The target is ribosomal-protein-alanine acetyltransferase from Francisellaceae.

Target sequence: MQISLLDNSFFTRVVELIRLSDNDFSWSDKQILESLNKDLTIGLFENKKLLAVAIFSKIFDTAELLYICVDISKHNNGFGFKLLKDSIYYLAQQQIKEIFLEVDINNHSAIKLYQKLNFKKISLRKNYYQKADGSQSDAIIYQLSILNANSFYLNYKSSIGI

Starting binder sequence: PAYKPDDEDDEEREFRRYLRMLDFLKLAPYPSREAKLEALRKFIVEYMKRFGFSEEAMDMTLRYLRARGGDVSAVKEVLRELFARR

Modelled complex:
């Protein structure tokens, strides 16, 4: 399994992955295409099949994880973890010092994933998400500092015998 | 909310992303007040250079940040005014 940067030639495959795997994602197809043109989109592949996608915005040495989606048929196989871990390594090589994200407090699986990757909670935004049913939910703000990216990478390679 | 192509150009989109990132940097932990001010100063300088703001506008913004003790909300108002006037 490998990560790759996605340009707009992947538009149809990215849209298909998202629409089959995440009914609640509110971006239109046009917004997804715009994001592929202007944001940093990373895909996880197995034998040319797109399994997962992560969308980052990058400003100088700082990034935000805007969205992550794993093929619904591939949940619980560690693909979200693999995608984000390898993406963090890539961003560290691009001199990124910090990654931020926002997550619905009720998204327990994503929260577990971010905690496993050593993201730290830095804030809570009350009633941040407005749901279609009129209810609201809080957002957790997570931050990852990549101050020792080379040390993290060296420990990672040692743990898998590279 | 849904994107409206006629209501937002690339420069406005990038400016909003910049202001959003300033909010995150405000929330991040720093070892000291001085470290926080330096991180914010560096981020503001890099952005203002990218968008071609004058050295005078940059100096004013940085003096304001320092005078406000790193108050990002106050600095964002200055940045919005500068962006609107360019």
């Amino acid at each position: 399994m490998q990560i790759s940067l996605l340009d707009n030639s992947f538009f149809t495959r990215v849209v298909e992955l998202i629409r089959l795997s995440d009914n609640d994602f509110s971006w239109s197809d046009k917004q997804i295409l715009e994001s592929l043109n202007k944001d940093l989109t990373i895909g996880l592949f197995e034998n040319k099949k797109l399994l997962a996608v992560a969308i980052f915005s990058k400003i100088f040495d700082t990034a935000e994880l805007l969205y992550i989606c794993v093929d619904i048929s591939k949940h619980n196989n560690g693909f979200g973890f693999k995608l984000l871990k390898d993406s963090i390594y890539y961003l560290a090589q691009q001199q990124i010092k910090e990654i931020f994200l926002e997550v619905d407090i009720n998204n327990h699986s994503a929260i577990k994933l971010y905690q496993k990757l050593n993201f730290k909670k830095i804030s809570l935004r009350k009633n941040y998400y407005q749901k279609a049913d009129g209810s609201q939910s809080d957002a957790i703000i997570y931050q990852l500092s990549i101050l020792n990216a080379n040390s993290f990478y060296l420990n990672y390679k040692s743990s898998i015998g590279i | 909310p849904a994107y409206k192509p006629d209501d937002e150009d690339d420069e406005e989109r990038e400016f909003r992303r910049y202001l959003r990132m300033l909010d995150f940097l405000k929330l991040a932990p720093y070892p000291s007040r001085e470290a926080k001010l330096e991180a914010l100063r560096k981020f503001i300088v890099e952005y203002m250079k990218r968008f071609g703001f004058s050295e005078e506008a940059m100096d004013m913004t940085l003096r304001y940040l320092r005078a406000r003790g790193g108050d990002v909300s106050a600095v964002k108002e200055v940045l919005r005014e500068l962006f609107a006037r360019r």

All structures and outcomes described here come from computation, not from experiment.

## Binder positions 24 and 28

Is the Phe24Ile/Ala28Leu variant predicted to bind better than the starting design, which is the initial reference? No, it is predicted to be far worse and is dropped.

In the reference, Phe24 on the binder's first helix lies against the target's Glu64, Phe100, Glu102 and Ile141, while binder Ala28, in the following loop, also meets Phe100. The variant cannot be placed reliably on the target. Isoleucine may cover this patch less well than a flat ring, or leucine may crowd it.

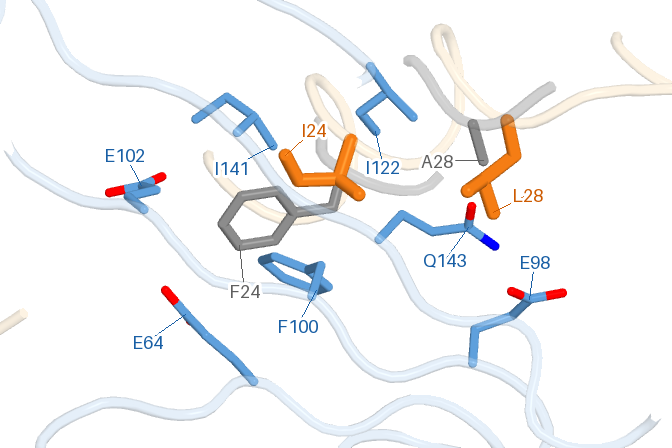
Phe24Ile and Ala28Leu, with old side chains in gray, new ones in orange, and target residues including Phe100 and Ile141 in blue. Dashes in these pictures mark polar contacts in a single prediction; the text follows the consensus of the predictions, so the two can differ.

## Binder positions 10 and 24

Where does the Asp10Asn/Phe24Ile variant land relative to the reference? Far below it in the prediction, so the reference stands.

Binder Asp10, on the first helix, forms a salt bridge with target Lys38 while lying near the like-charged Glu34. Asparagine removes that charge, and no dependable complex emerges. Phe24Ile recurs from the previous variant, which casts suspicion on losing the ring without isolating it.

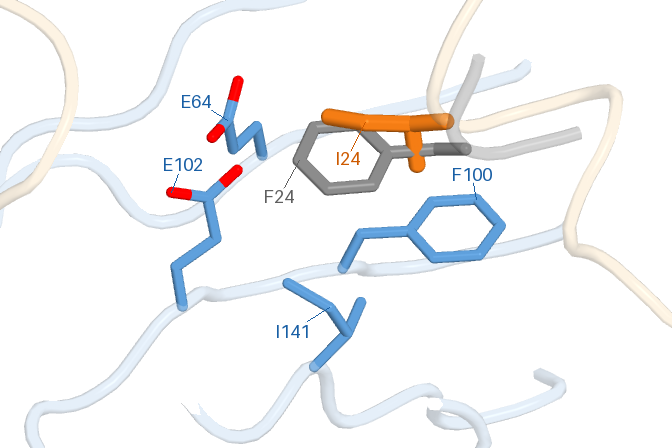
Phe24Ile beside target Glu64, Phe100, Glu102 and Ile141.

## Binder positions 2 and 43

Is the Ala2Thr/Phe43Glu variant a weaker or stronger partner for the target? Much weaker, the prediction suggests, and it is set aside.

The binder's loop residue Ala2 has no consistent partner, whereas Phe43, on its second helix, rests against target Ile59 and Phe60. The variant's binding geometry is uncertain, but a carboxylate facing these nonpolar side chains is the likelier problem.

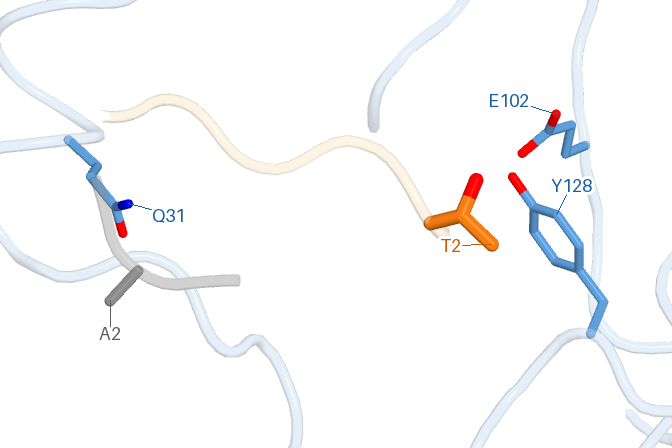
Ala2Thr, with the variant laid onto the earlier design's pose, and target Gln31, Glu102 and Tyr128.

## Binder positions 10, 20 and 24

Compare the Asp10Asn/Arg20Pro/Phe24Trp variant with the reference: which is predicted to bind more tightly? The reference, by a wide margin, so it stays.

Binder Arg20, on the first helix, forms salt bridges with target Glu64 and Glu102. Proline removes the charge and tends to break helices. Tryptophan may also be too large for the Phe24 site, and Asn10 cannot form a salt bridge with target Lys38. Any of these could contribute, and the modelled complex is too uncertain to help.

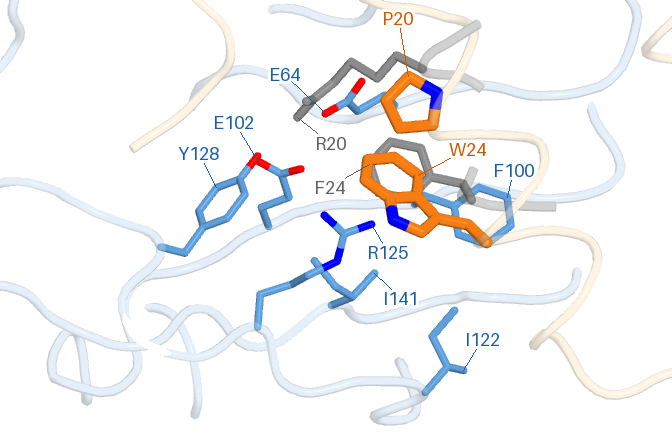
Phe24Trp and Arg20Pro near target Glu64, Phe100, Glu102 and Ile141.

## Binder positions 18, 20 and 43

Is the Tyr18Phe/Arg20Met/Phe43Tyr variant predicted to be the better binder here? No, it comes out far worse and is discarded.

Binder Tyr18, on the first helix, only grazes target Ile59, and the variant's own contacts cannot be established. Methionine suits a helix but cannot pair with target Glu64 and Glu102, hinting that the charge at position 20 matters. Tyr43 could also bring an unwelcome hydroxyl toward target Ile59 and Phe60.

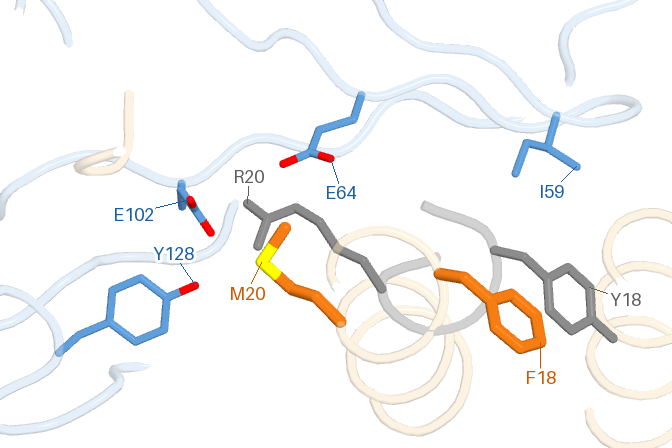
Arg20Met and Tyr18Phe with target Ile59, Glu64, Glu102 and Tyr128.

## Binder positions 10 and 25

Where does the Asp10Ser/Leu25Val variant land relative to the reference? On par, as computed, and neither substitution is kept.

On the binder's first helix, Ser10 replaces the salt bridge to target Lys38 with a hydrogen bond and removes a negative charge near target Glu34, changes that may offset each other. Leu25 leans on target Phe100, but the shorter valine only brushes it and Thr62. Binder Met21 shifts from target Phe100 toward Glu64, and binder Leu27 loses target Ile122 and Ile141, at no evident net cost.

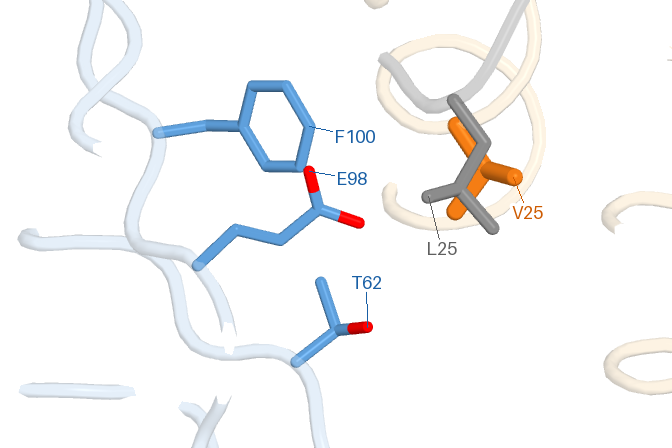
Leu25Val beside target Thr62, Glu98 and Phe100.

## Binder positions 2 and 28

Is the Ala2Ile/Ala28Arg variant a weaker or stronger partner? Apparently neither, going by the prediction, so the reference is unchanged.

Unlike alanine, binder Ile2 nestles against target Phe25, Trp27 and Tyr67. Binder Arg28 keeps the contact with target Phe100 and adds a salt bridge to Glu98, while binder Leu27 loses target Ile141. The added contacts bring no net gain, perhaps because pinning down flexible loop residues has its own cost.

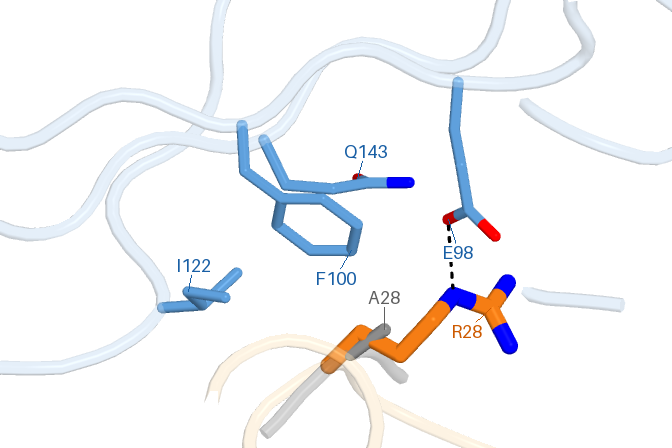
Ala28Arg with target Glu98, Phe100, Ile122 and Gln143.

## Binder positions 17 and 20

Between the Arg17Lys/Arg20Pro variant and the reference, which is expected to bind more tightly? The reference, by far, and it remains in place.

Binder Arg17, on the first helix, pairs with target Asp39 and touches Ser57. Lysine preserves that charge, whereas Pro20 gives up the bridges to target Glu64 and Glu102 and may distort the helix. Proline is therefore the stronger suspect, though there is no trustworthy structure to confirm it.

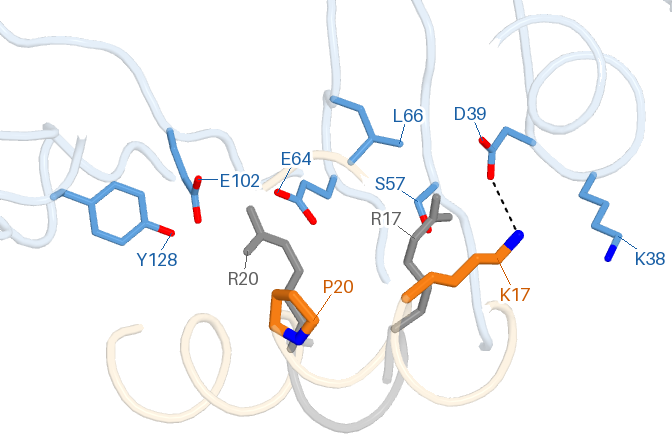
Arg17Lys and Arg20Pro near target Asp39, Ser57, Glu64 and Glu102.

## Binder positions 3, 20 and 21

Is the Tyr3Ser/Arg20Ala/Met21Trp variant predicted to be the better binder? No, it is predicted far worse and is not adopted.

The binder's loop residue Tyr3 makes no lasting contact, while Met21, on the first helix, fits against target Thr62, Ala63 and Phe100. No clear binding mode is found for the variant. Tryptophan may overfill that space, and alanine cannot replace the salt bridges of Arg20. Every variant lacking Arg20 fares badly, although each carries other substitutions.

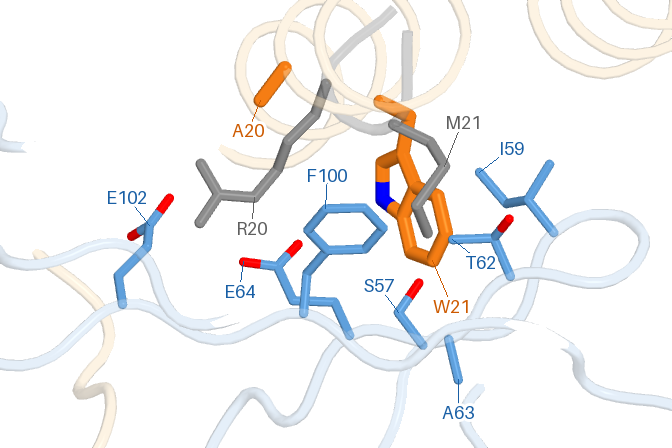
Met21Trp and Arg20Ala with target Thr62, Ala63, Glu64, Phe100 and Glu102.

## Binder positions 13 and 21

Where does the Arg13Leu/Met21His variant land relative to the reference? Above it in the prediction, and it becomes the new reference.

Binder His21 keeps methionine's contacts with target Thr62 and Ala63, trades Phe100 for Lys58 and Ile59, and hydrogen-bonds to Ser57 and Thr62. A compact ring with polar nitrogens seems to suit this partly polar site. Along the same helix, Leu13 gives up a salt bridge to target Asp39 and lies against Lys38. Binder Pro1, Ala2 and Pro5 gain contacts with target Tyr129, Leu66 and Ser35, respectively, while binder Leu27 loses target Ile122. Neither substitution can be credited alone.

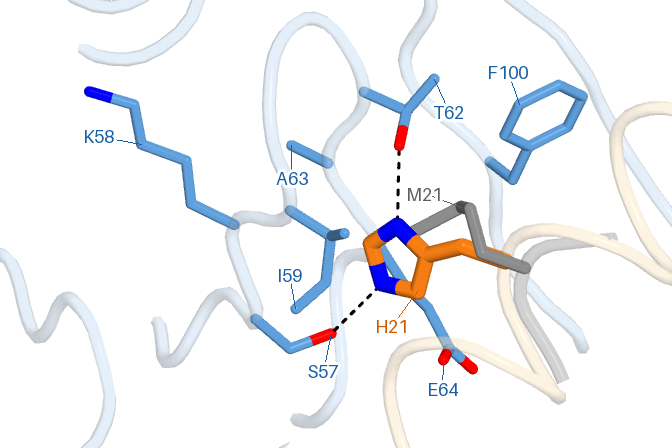
Met21His among target Ser57, Lys58, Ile59, Thr62 and Ala63.

## Binder positions 46 and 68

Is the Glu46Gln/Arg68Lys variant a weaker or stronger partner than this reference? Neither, according to the prediction, and it is not carried forward.

On the binder's second helix, Gln46 touches target Phe60 as glutamate does, suggesting that this contact needs no charge. Position 68, on the third helix, has no regular partner with either side chain.

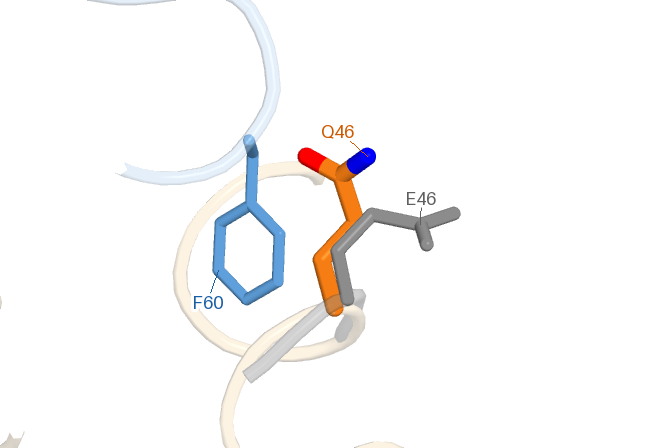
Glu46Gln beside target Phe60.

## Binder positions 6, 46 and 47

Compare the Asp6Glu/Glu46Gln/Tyr47Ile variant with the reference: which is modelled to bind more tightly? The variant, which takes over as the reference with all three substitutions.

On the binder's first helix, Asp6 skims target Gln31, whereas Glu6 lies near the like-charged Glu34. Binder Gln46 stays against target Phe60, but Ile47 hardly reaches the ring that tyrosine rests on. Binder Leu27 regains target Ile122, while binder Pro1, Ala2 and Lys4 lose target Tyr129, Leu66 and Trp27. These contacts do not explain the improvement.

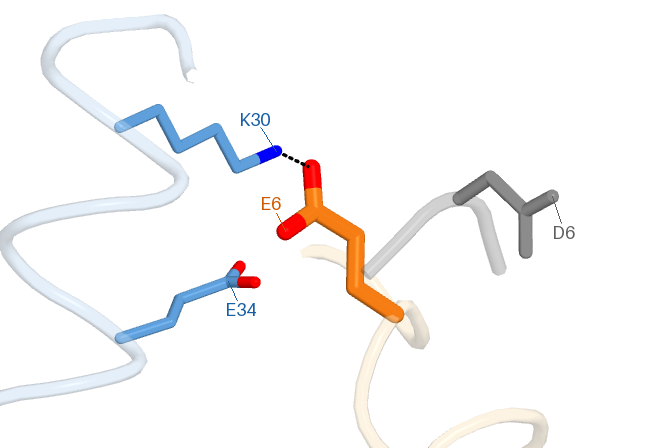
Asp6Glu near target Lys30 and Glu34, with the old binder laid onto the new pose.

## Binder positions 6 and 47

Is the Glu6Leu/Ile47Val variant predicted to be the better binder here? No, it is predicted far worse, so Glu6 and Ile47 stay.

Locally the changes look helpful: binder Leu6 removes a repulsion and lies against target Lys30 and Glu34, and Val47 makes fuller contact with target Phe60. However, binder His21 loses its hydrogen bond and packing with target Ser57, and binder Arg20 loses packing with target Glu64. These central losses may outweigh the local gains.

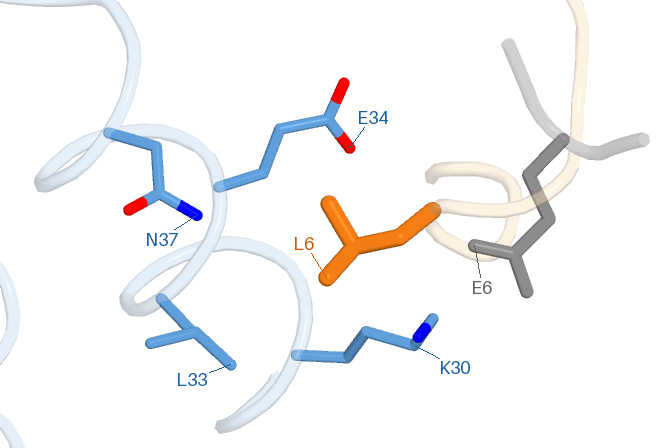
Glu6Leu near target Lys30, Leu33, Glu34 and Asn37, with the old binder laid onto the new pose.

## Binder positions 4 and 17

Where does the Lys4Glu/Arg17His variant land relative to the reference? Below it, as computed, and it is dropped.

Binder position 4, in a loop, holds no stable contact before or after. His17, shorter than arginine and mostly uncharged, loses the salt bridge to target Asp39 and only grazes Ile59. That uncompensated loss is the likelier cause.

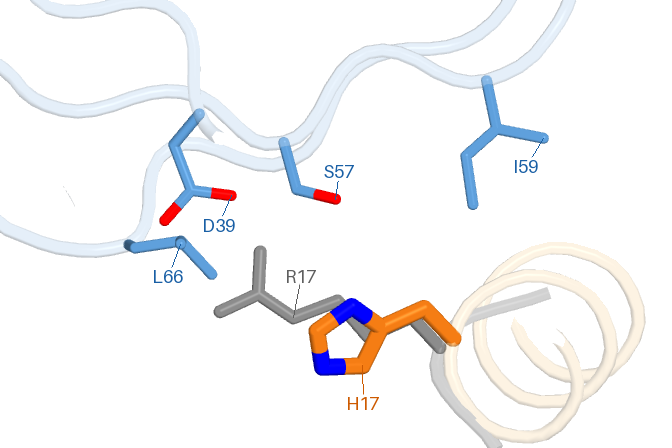
Arg17His with target Asp39, Ser57, Ile59 and Leu66.

## Binder positions 17, 42 and 70

Is the Arg17His/Lys42Arg/Gly70Thr variant a weaker or stronger partner? Its predicted binding is about the same, so the reference holds.

Binder His17 again lacks the bridge to target Asp39. This time Arg42, on the second helix, gains one to target Asp61 while remaining near the like-charged Lys97. Target Arg125 gains a salt bridge from binder Asp23 and a backbone hydrogen bond with binder Arg68, despite the arginines' shared charge. Binder Leu27 loses target Ile122, and loop position 70 remains unengaged. The new polar contacts may make up for the losses.

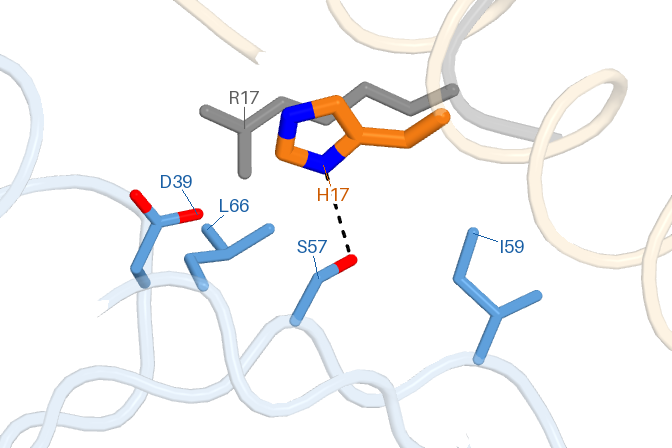
Arg17His in this variant, beside target Asp39, Ser57, Ile59 and Leu66.

## Binder positions 4, 17 and 51

Set the Lys4Glu/Arg17His/Phe51Arg variant against the reference: which is predicted to bind more tightly? The reference, by a large margin, and it is retained.

Binder position 51, on the second helix, has no persistent target contact with either residue, yet adding Phe51Arg deepens the loss seen with the other two substitutions. Phenylalanine may support the binder's own fold. The binder shifts, with its Pro1 and Glu4 reaching target Phe25 and Trp27, and its Ile47 and Arg50 meeting target Phe60. Meanwhile binder His21 loses target Ser57 and Ala63, and His17 again misses target Asp39.

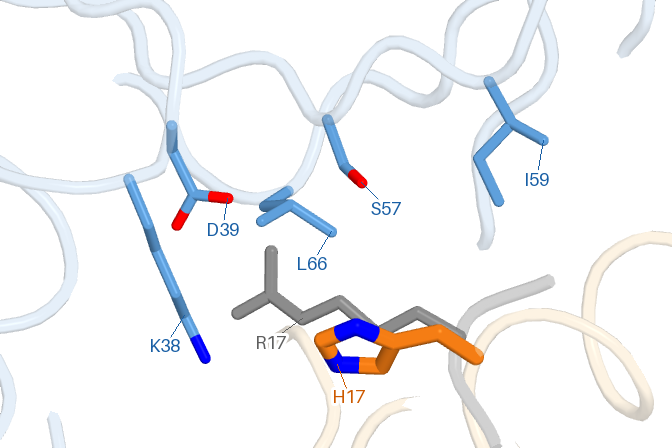
Arg17His near target Lys38, Asp39, Ser57 and Ile59.

## Binder positions 13, 17 and 30

Is the Leu13Arg/Arg17His/Tyr30Arg variant predicted to be the better binder? No, it is predicted worse and is left behind.

Binder Leu13 and loop residue Tyr30 have no firm contacts in the current reference. As arginines, they form salt bridges with target Asp39 and Glu98, respectively. Binder His17 exchanges the Asp39 bridge for a hydrogen bond to target Ser57. Reaching Asp39 from position 13 may be no substitute for reaching it from 17, but the contacts leave the decline largely unexplained.

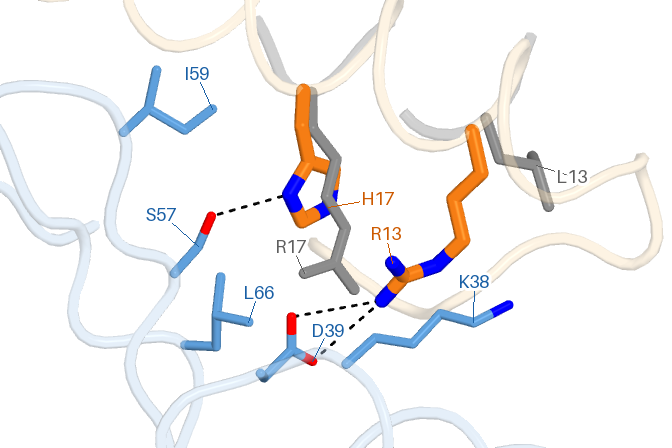
Arg17His and Leu13Arg with target Lys38, Asp39 and Ser57.

## Binder positions 4 and 7

Where does the Lys4Glu/Asp7Gly variant land relative to the reference? Level with it in the prediction, and it is not kept.

Neither original binder residue engages the target consistently. Glu4 brushes target Gln31, Gly7 on the first helix makes a backbone hydrogen bond to target Glu34, and binder Arg17 adds a hydrogen bond to target Ser57. Glycine's tendency to loosen helices may cancel these gains. Lys4Glu is tolerated here, which points further toward Arg17His as the liability when those two are paired.

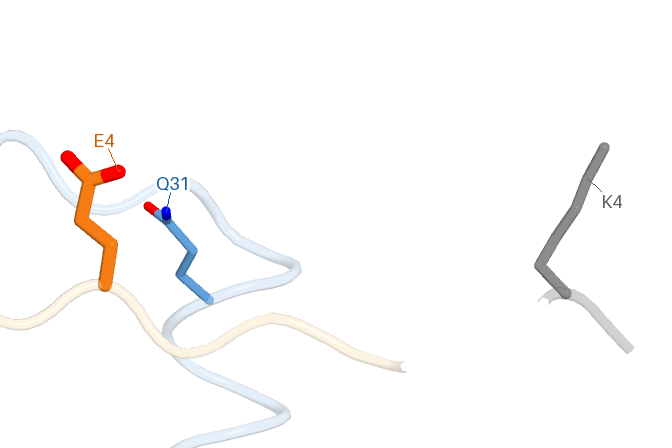
Lys4Glu near target Gln31, with the old binder laid onto the new pose.

## The resulting design

Which design comes out best overall? The one carrying Asp6Glu, Arg13Leu, Met21His, Glu46Gln and Tyr47Ile. It is predicted to bind far better than the start, and its interface is modelled with confidence.

Final binder sequence: PAYKPEDEDDEELEFRRYLRHLDFLKLAPYPSREAKLEALRKFIVQIMKRFGFSEEAMDMTLRYLRARGGDVSAVKEVLRELFARR

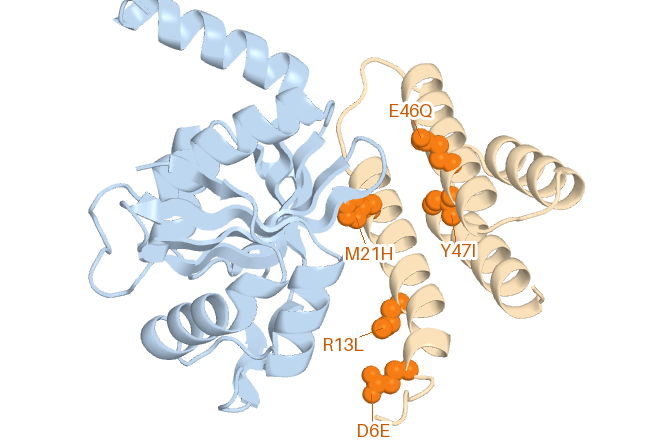
The whole final complex, with the target pale blue, the binder pale orange, and side chains that differ from the start as orange spheres.

What does this target want from a binder? The predictions favor a first helix that combines charge pairing with nonpolar contact. Binder Arg20 pairs with target Glu64 and Glu102, Arg17 with target Asp39, and Asp10 with target Lys38, though serine appears tolerable at position 10. A compact polar ring at 21 hydrogen-bonds to target Ser57 and Thr62. Binder Phe24, flanked by Leu25, Leu27 and Ala28, covers the target patch around Phe100, Ile122 and Ile141. The binder's aromatic Tyr18 and second-helix Phe43 cover target Ile59 and Phe60, with Gln46 alongside.

The predictions disfavor variants that replace binder Arg20, Phe24 or Phe43, put proline in the first helix, or place arginine at 51, though all were tested in combination with other substitutions. They favor keeping Arg17 unless its loss is offset elsewhere, and preserving the contacts of Arg20 and His21 over adding new ones at the edges.